# Reshaping a minibinder against a Sphingomonas DUF6894 protein

Let us begin with the surface the binder covers. Our target, a DUF6894 family protein from Sphingomonas, presents a helix lying beside strands and a long loop. Together they offer a mixture of nonpolar side chains, acidic groups and exposed backbone.

Here is the target, which may be one domain of the protein: MAIFFTHIMTANGLIADPEGQHFPTLEDACAATEVSARHLVADAIRNGENRVTLEFQIEDKFGVRLAILPVDAKITGGNCIPTK

And here is our starting minibinder, 93 residues long: SEAEKISRKVKAAAERFAELKKPAEEAVERGETGMIPAMKDLMLDMFAIRMPGKVLLKLSKNPKDREQYKKDLKEVKELYDQAFEILMKLMAN

Modelled complex:
């Protein structure tokens, strides 16, 4: 088990995770991050965004990058096309 | 509001943990591992509250909402840490 620091790089800057979170393994931290990413995307789309671009950055306690999860999700088109 | 949604999720997670805590601690005592999936699922949901909550806190300009986010994020991390302690004992069985 270990403590992992999961930072989120967004268009508006880095959202640091100074407290970290314990997981049994890196694989567990990655799985939890994937779930969190889906929630973030879903929330953003419900709030009217047509595209979400961000990157989760998982580090150990020494600041060593262990994994990343890049997220680039979009609704293509997204608008009704009126017909006559 | 978004702050109310986070608060409701944290409350629901707290209630789920309250329901699971005693059975999970009893499972530790008996050397049983059947509670591991439920504990992991709860902890995943807690992490899935904390990460979006941090984004919402960073973007929020409403002082009342910001205070509520900070309170809720602290609570869900504390609940997570308690659940993690139990999970490690279950996995050590």
């Amino acid at each position: 088990m270990a403590i992992f620091f999961t930072h989120i790089m967004t268009a508006n800057g880095l959202i640091a995770d100074p407290e970290g979170q314990h997981f049994p393994t890196l694989e567990d931290a990655c799985a939890a991050t994937e779930v969190s990413a889906r929630h973030l995307v879903a929330d953003a789309i419900r709030n009217g965004e047509n595209r979400v671009t961000l990157e989760f950055q998982i580090e150990d306690k020494f600041g060593v990058r262990l994994a990343i999860l890049p997220v680039d999700a979009k609704i293509t088109g997204g608008n009704c096309i009126p017909t006559k | 509001s978004e702050a109310e949604k986070i608060s409701r999720k944290v409350k629901a997670a707290a209630e789920r943990f309250a329901e699971l805590k005693k059975p999970a601690e009893e499972a530790v005592e008996r050397g049983e591992t059947g509670m591991i999936p439920a504990m992991k699922d709860l902890m995943l949901d807690m992490f899935a509250i904390r990460m979006p909550g941090k984004v919402l806190l960073k973007l929020s300009k409403n002082p009342k909402d910001r205070e509520q986010y900070k309170k809720d994020l602290k609570e869900v991390k504390e609940l997570y840490d308690q659940a993690f302690e139990i999970l490690m004992k279950l996995m050590a069985n």

Every structure and outcome here is computed, with a model judging each interface, and nothing is measured.

The binder meets the target with its second and third helices. We compare each mutant with the reference, meaning the best design so far, and carry changes forward only when they rank better.

## M to Y at position 91

On helix 3, the binder's M91 rests against target P24. With tyrosine here, the mutant ranks about the same, so methionine stays. The ring meets that same proline, and its extra bulk apparently finds nothing more to do.

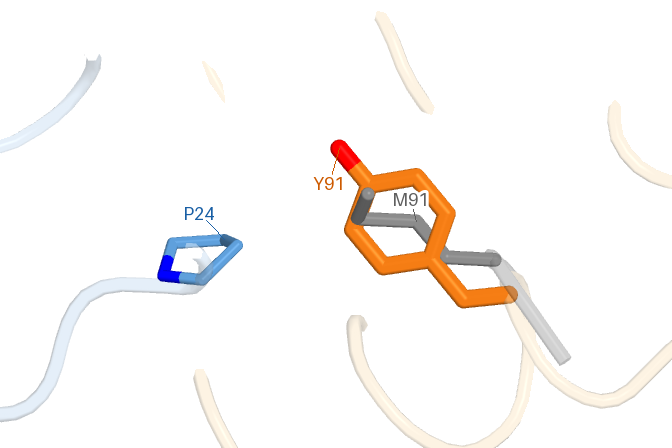
M to Y at position 91 beside target P24, with the old side chain gray, the new one orange and the target's residues blue. The close-ups each come from a single predicted structure, whose polar contacts are dashed; the text goes by what most predictions agree on, which may be fewer bonds.

## P to K at position 52

The binder's P52 sits within helix 2, against target L40. The lysine mutant ranks better and becomes the reference.

K52 keeps the L40 contact and adds a salt bridge to target D43, although binder M51 loses touch with target T6. The charge pairing is a likely reason, and removing a proline may also help the helix.

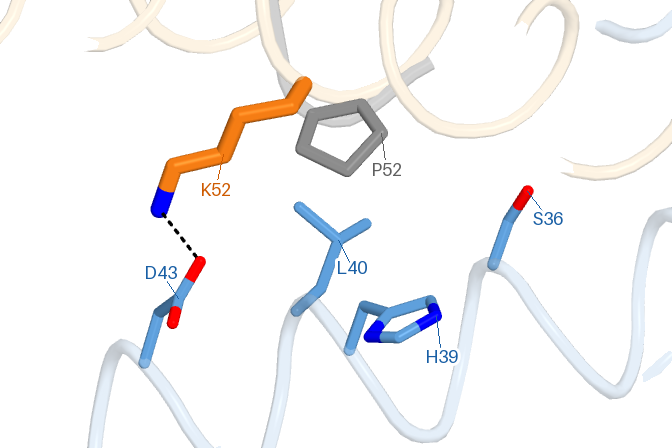
P to K at position 52, with target S36, H39, L40 and D43.

## F to H at position 47

From helix 2, the binder's F47 touches target T6, Q21, F23, A32 and S36. Histidine is predicted to be neutral, and we keep phenylalanine.

The smaller ring holds only F23 and A32, and binder R50 loses its salt bridge to target E19. New contacts elsewhere, including binder A48 against target H39, may compensate.

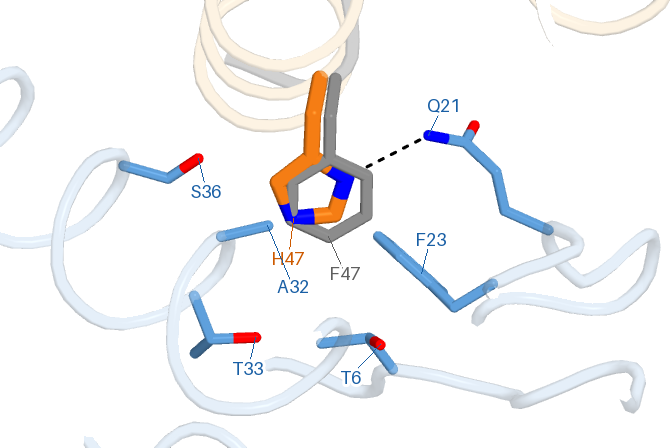
F to H at position 47, among target T6, Q21, F23, A32 and S36.

## E to Q at position 2 and F to Q at position 47

The binder's E2, on helix 1, only grazes target N47, while binder F47 lies between the target's strands and helix. Making both glutamine leaves the ranking essentially unchanged, and neither is kept.

Q2 remains marginal, and Q47 still reaches target Q21, F23 and A32. An aromatic ring seems dispensable here.

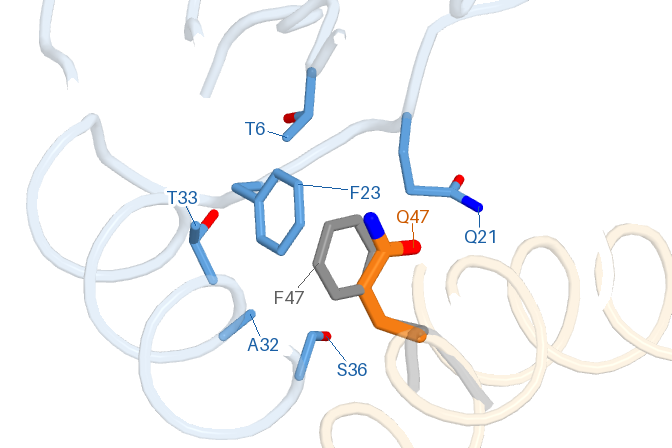
F to Q at position 47, with target Q21, F23, A32 and their neighbours.

## K to R at position 54 and K to F at position 58

Both lysines lie on the binder's helix 2 and touch target I15. K54 also hydrogen-bonds to the backbone of target A16 and pairs with target D17. With the two changes, the modelled interaction gets stronger, and we have a new reference.

R54 hydrogen-bonds to the backbone of target T6, I15 and A16 and lies against D17. F58 covers target N12, G13 and I15, while binder M51 gains target T6 and F56. Arginine's several donors and phenylalanine's flat face plausibly suit this loop, but we cannot divide the credit.

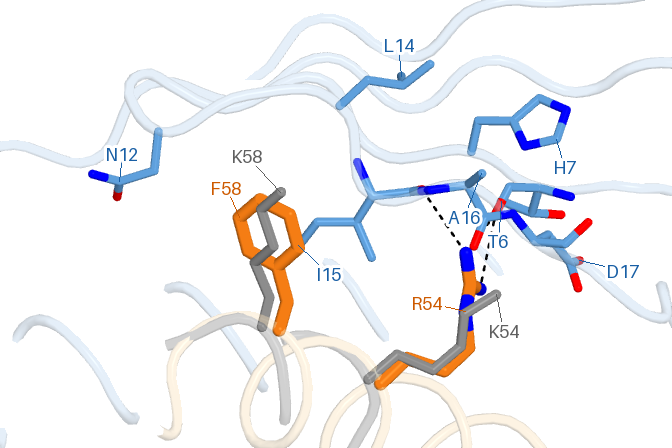
K to R at position 54 and K to F at position 58, with target T6, N12, I15, A16 and D17.

## K to R at position 40

In this reference, the binder's K40 on helix 2 hardly reaches target D28. Arginine ranks no higher or lower and is set aside. It does form a salt bridge with D28, but competition from water may leave that pairing worth little.

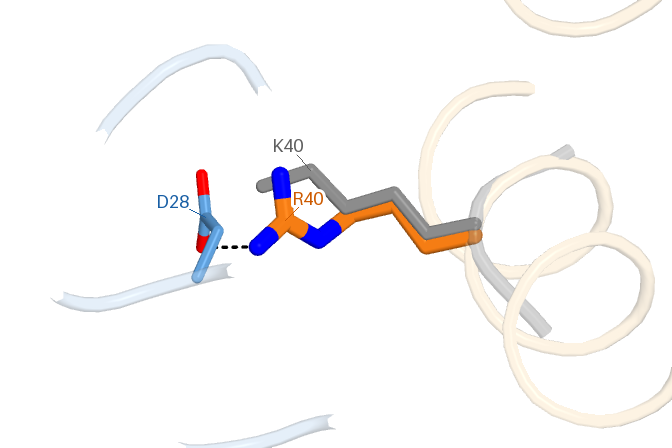
K to R at position 40, next to target D28.

## D to E at position 81

On helix 3, the binder's D81 just brushes target H22. Lengthening it to glutamate is predicted to be neutral, so the reference stands.

E81 hydrogen-bonds to both the backbone and side chain of H22, and binder K77 gains a salt bridge to target E19. The contacts do not explain why no benefit follows.

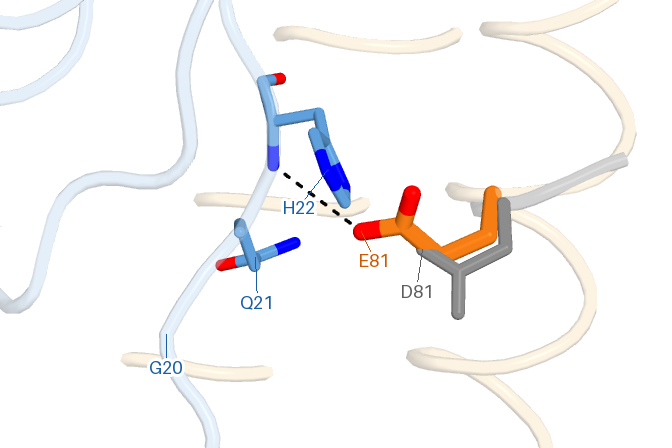
D to E at position 81, with target G20, Q21 and H22.

## R to L at position 54 and Q to E at position 82

The binder's R54 bonds to the target backbone at T6, I15 and A16, whereas its Q82, on helix 3, has no lasting target contact. This mutant ranks level with the reference and is not carried forward.

L54 touches only target D17, and E82 stays clear. The arginine's hydrogen bonds therefore look replaceable, at least with F58 present.

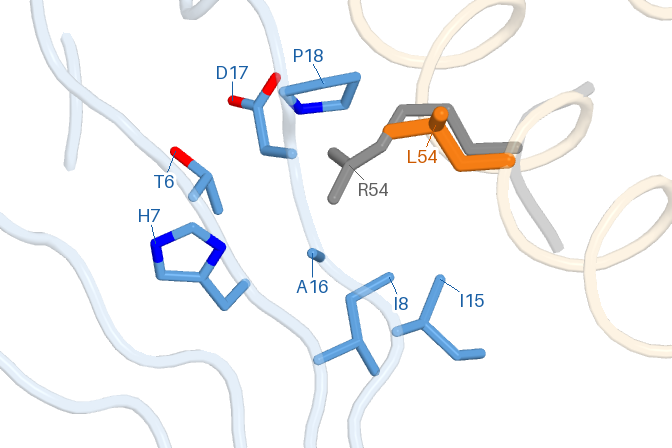
R to L at position 54, with target T6, I15, A16 and D17.

## L to G at position 59

The binder's L59, on helix 2, leans on target N12. With glycine, the modelled interaction holds steady, and leucine stays. The contact disappears with the side chain, suggesting that it contributes little.

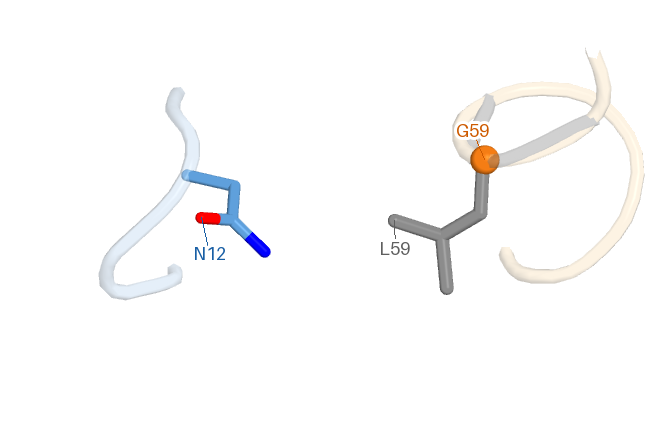
L to G at position 59, near target N12.

## F to H at position 47, alongside R54 and F58

We return to the binder's F47, which now touches target Q21, F23, A32 and S36. Histidine again ranks about the same and is not adopted. It retains F23 and A32 and hydrogen-bonds to S36, perhaps trading some packing for a polar contact.

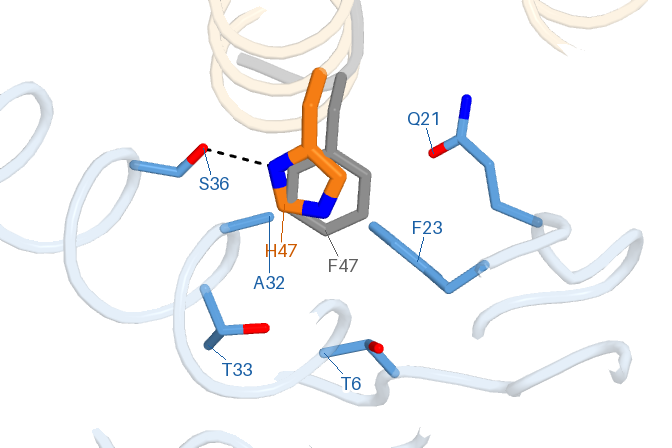
F to H at position 47, with target Q21, F23, A32 and S36.

## F to A at position 47 and F to Y at position 84

The binder's F47 occupies that same site, while its F84, on helix 3, meets target M1, H22, F23 and P24. The double mutant ranks worse, and both phenylalanines stay.

A47 scarcely reaches the target, and both Y84 and binder M88 lose target M1. Since histidine and glutamine are tolerated at 47, alanine may simply leave too much empty space. The tyrosine could also be responsible, as it is never tested alone.

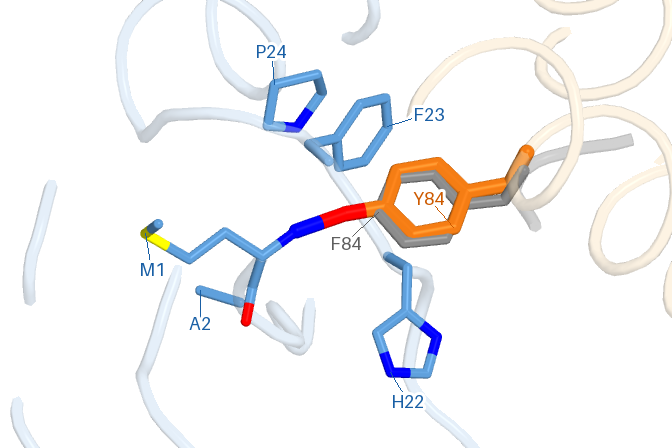
F to Y at position 84, with target M1, H22, F23 and P24.

## R to I at position 50 and K to Y at position 52

On helix 2, the binder's R50 forms salt bridges with target D17 and E19 and hydrogen-bonds to Q21. Its K52 touches target L40 and pairs with D43. Together the changes are predicted to be neutral, and the reference remains.

Those salt bridges all vanish. I50 rests on Q21, and Y52 lies against L40 and D43, so packing may offset the lost charge pairs.

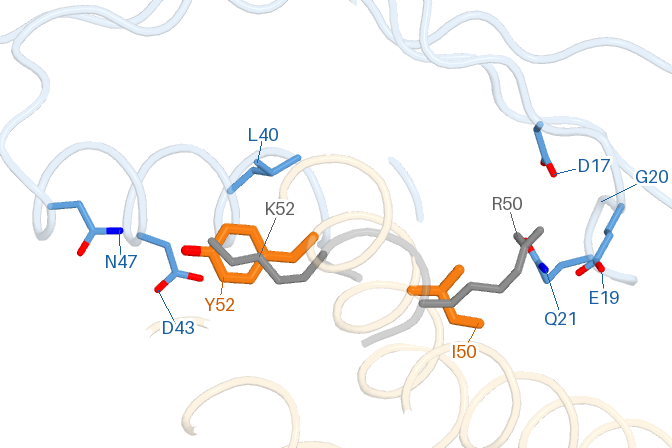
R to I at position 50 and K to Y at position 52, with target D17, E19, Q21, L40 and D43.

## L to I at position 59

Now the binder's L59, beside target N12, becomes isoleucine. The ranking hardly moves, and we keep leucine. I59 makes no persistent contact, which, as with glycine, points to a peripheral position.

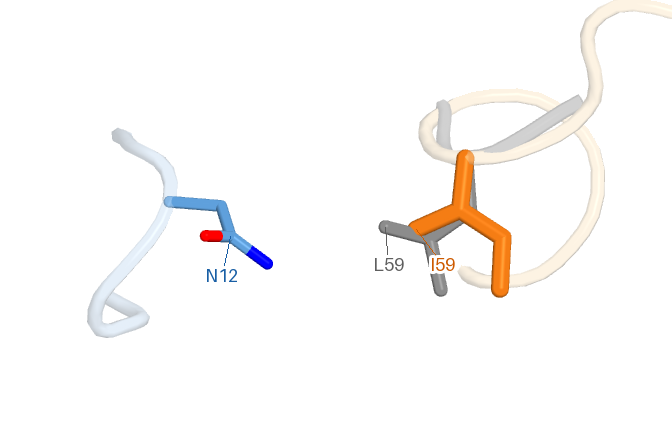
L to I at position 59, near target N12.

## M to Q at position 51 and K to E at position 70

The binder's M51, on helix 2, nestles among target T6, I8, S36 and F56. Its K70, on helix 3, has no regular target partner. The mutant ranks about even, and neither change is retained.

Q51 keeps only S36 from that group but hydrogen-bonds to target Q21, which may make up for the lost nonpolar packing. E70 remains out of contact.

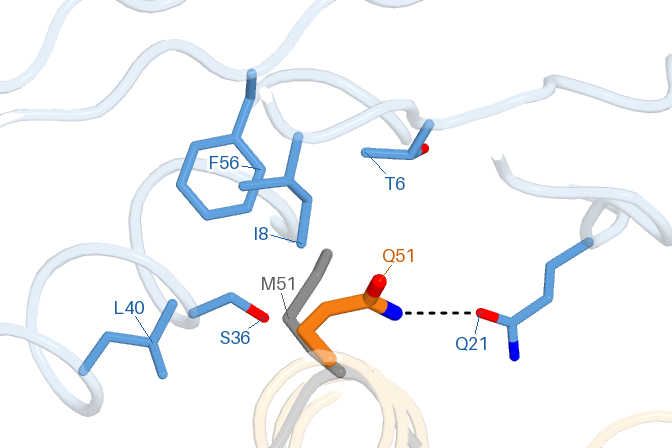
M to Q at position 51, among target T6, I8, Q21, S36 and F56.

## Y to L at position 80

From helix 3, the binder's Y80 lies along target Q21 and H22 and hydrogen-bonds to the H22 backbone. Leucine leaves the modelled interaction much as it is, so tyrosine stays.

L80 touches only Q21. Contacts gained elsewhere, such as binder M43 against target F23, may cushion the loss.

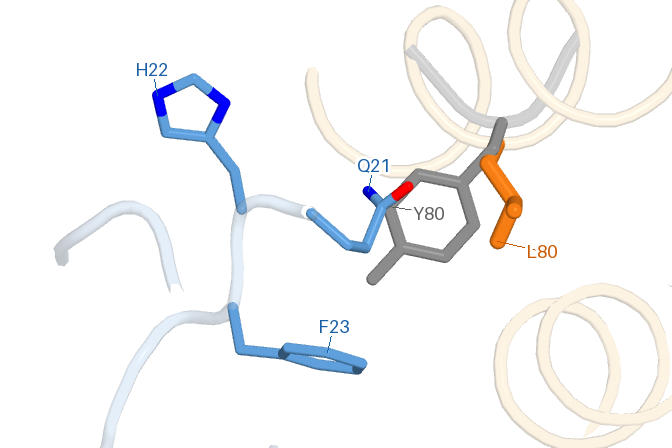
Y to L at position 80, with target Q21, H22 and F23.

## M to K at position 88

Further along helix 3, the binder's M88 contacts target M1 and P24. Lysine is predicted to be neutral and is not kept. It loses P24 but still meets M1, probably because its long carbon chain can partly stand in for methionine.

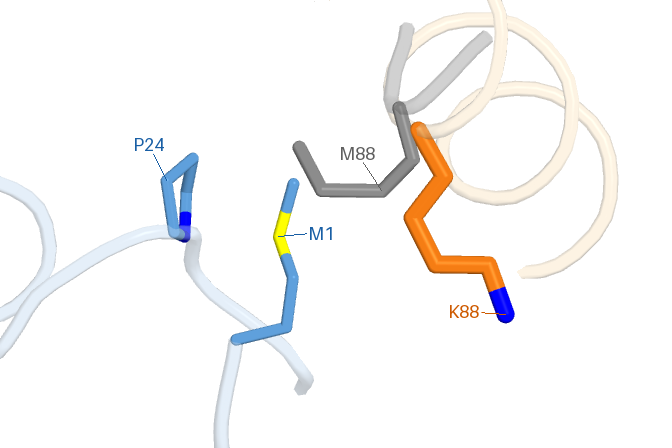
M to K at position 88, with target M1 and P24.

## V to P at position 55

The binder's V55, on helix 2, sits between target I15 and L40. With proline, the mutant ranks lower, and valine stays.

P55 keeps I15 and gains target I8 but loses L40. Proline also lacks the backbone hydrogen needed for helical bonding, so it may disturb the helix that carries much of the interface.

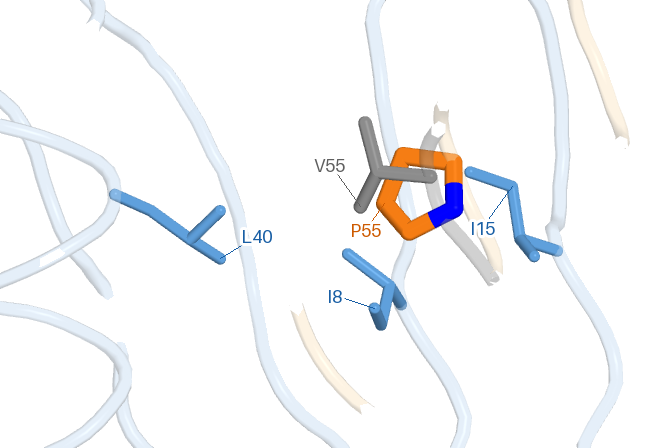
V to P at position 55, with target I8, I15 and L40.

## What this target wants from a binder

The best design carries P to K at position 52, K to R at position 54 and K to F at position 58. It ranks far better than the start, and its interface is predicted with confidence.

Here is its sequence: SEAEKISRKVKAAAERFAELKKPAEEAVERGETGMIPAMKDLMLDMFAIRMKGRVLLFLSKNPKDREQYKKDLKEVKELYDQAFEILMKLMAN

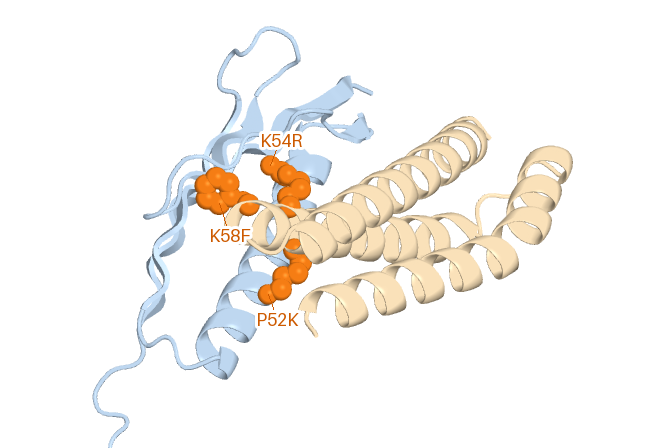
The whole final complex, with the target pale blue, the binder pale orange and the side chains that differ from the start as orange spheres.

The predictions favor an unbroken helix 2 spanning the target's helix and loop. At binder position 52, they favor a side chain that reaches target L40 and D43, as lysine does, though charge may not be essential. Along the loop, they favor the binder's R54 and F58 together, with leucine tolerated at 54 in a double mutant. Between them, a small nonpolar V55 links target I15 and L40.

Binder positions 47, 50 and 51 fill out the central contact and accept varied chemistry, with 47 apparently needing enough size to reach target F23 and A32. On helix 3, the binder's Y80, F84, M88 and M91 cover the target's Q21 to P24 stretch, and other sizeable side chains serve about equally at 80, 88 and 91. Extra polar contacts from binder positions 40 and 81 bring no predicted gain, and 59 looks permissive.

The predictions favor avoiding proline at binder positions 52 and 55, and avoiding alanine at 47 combined with tyrosine at 84.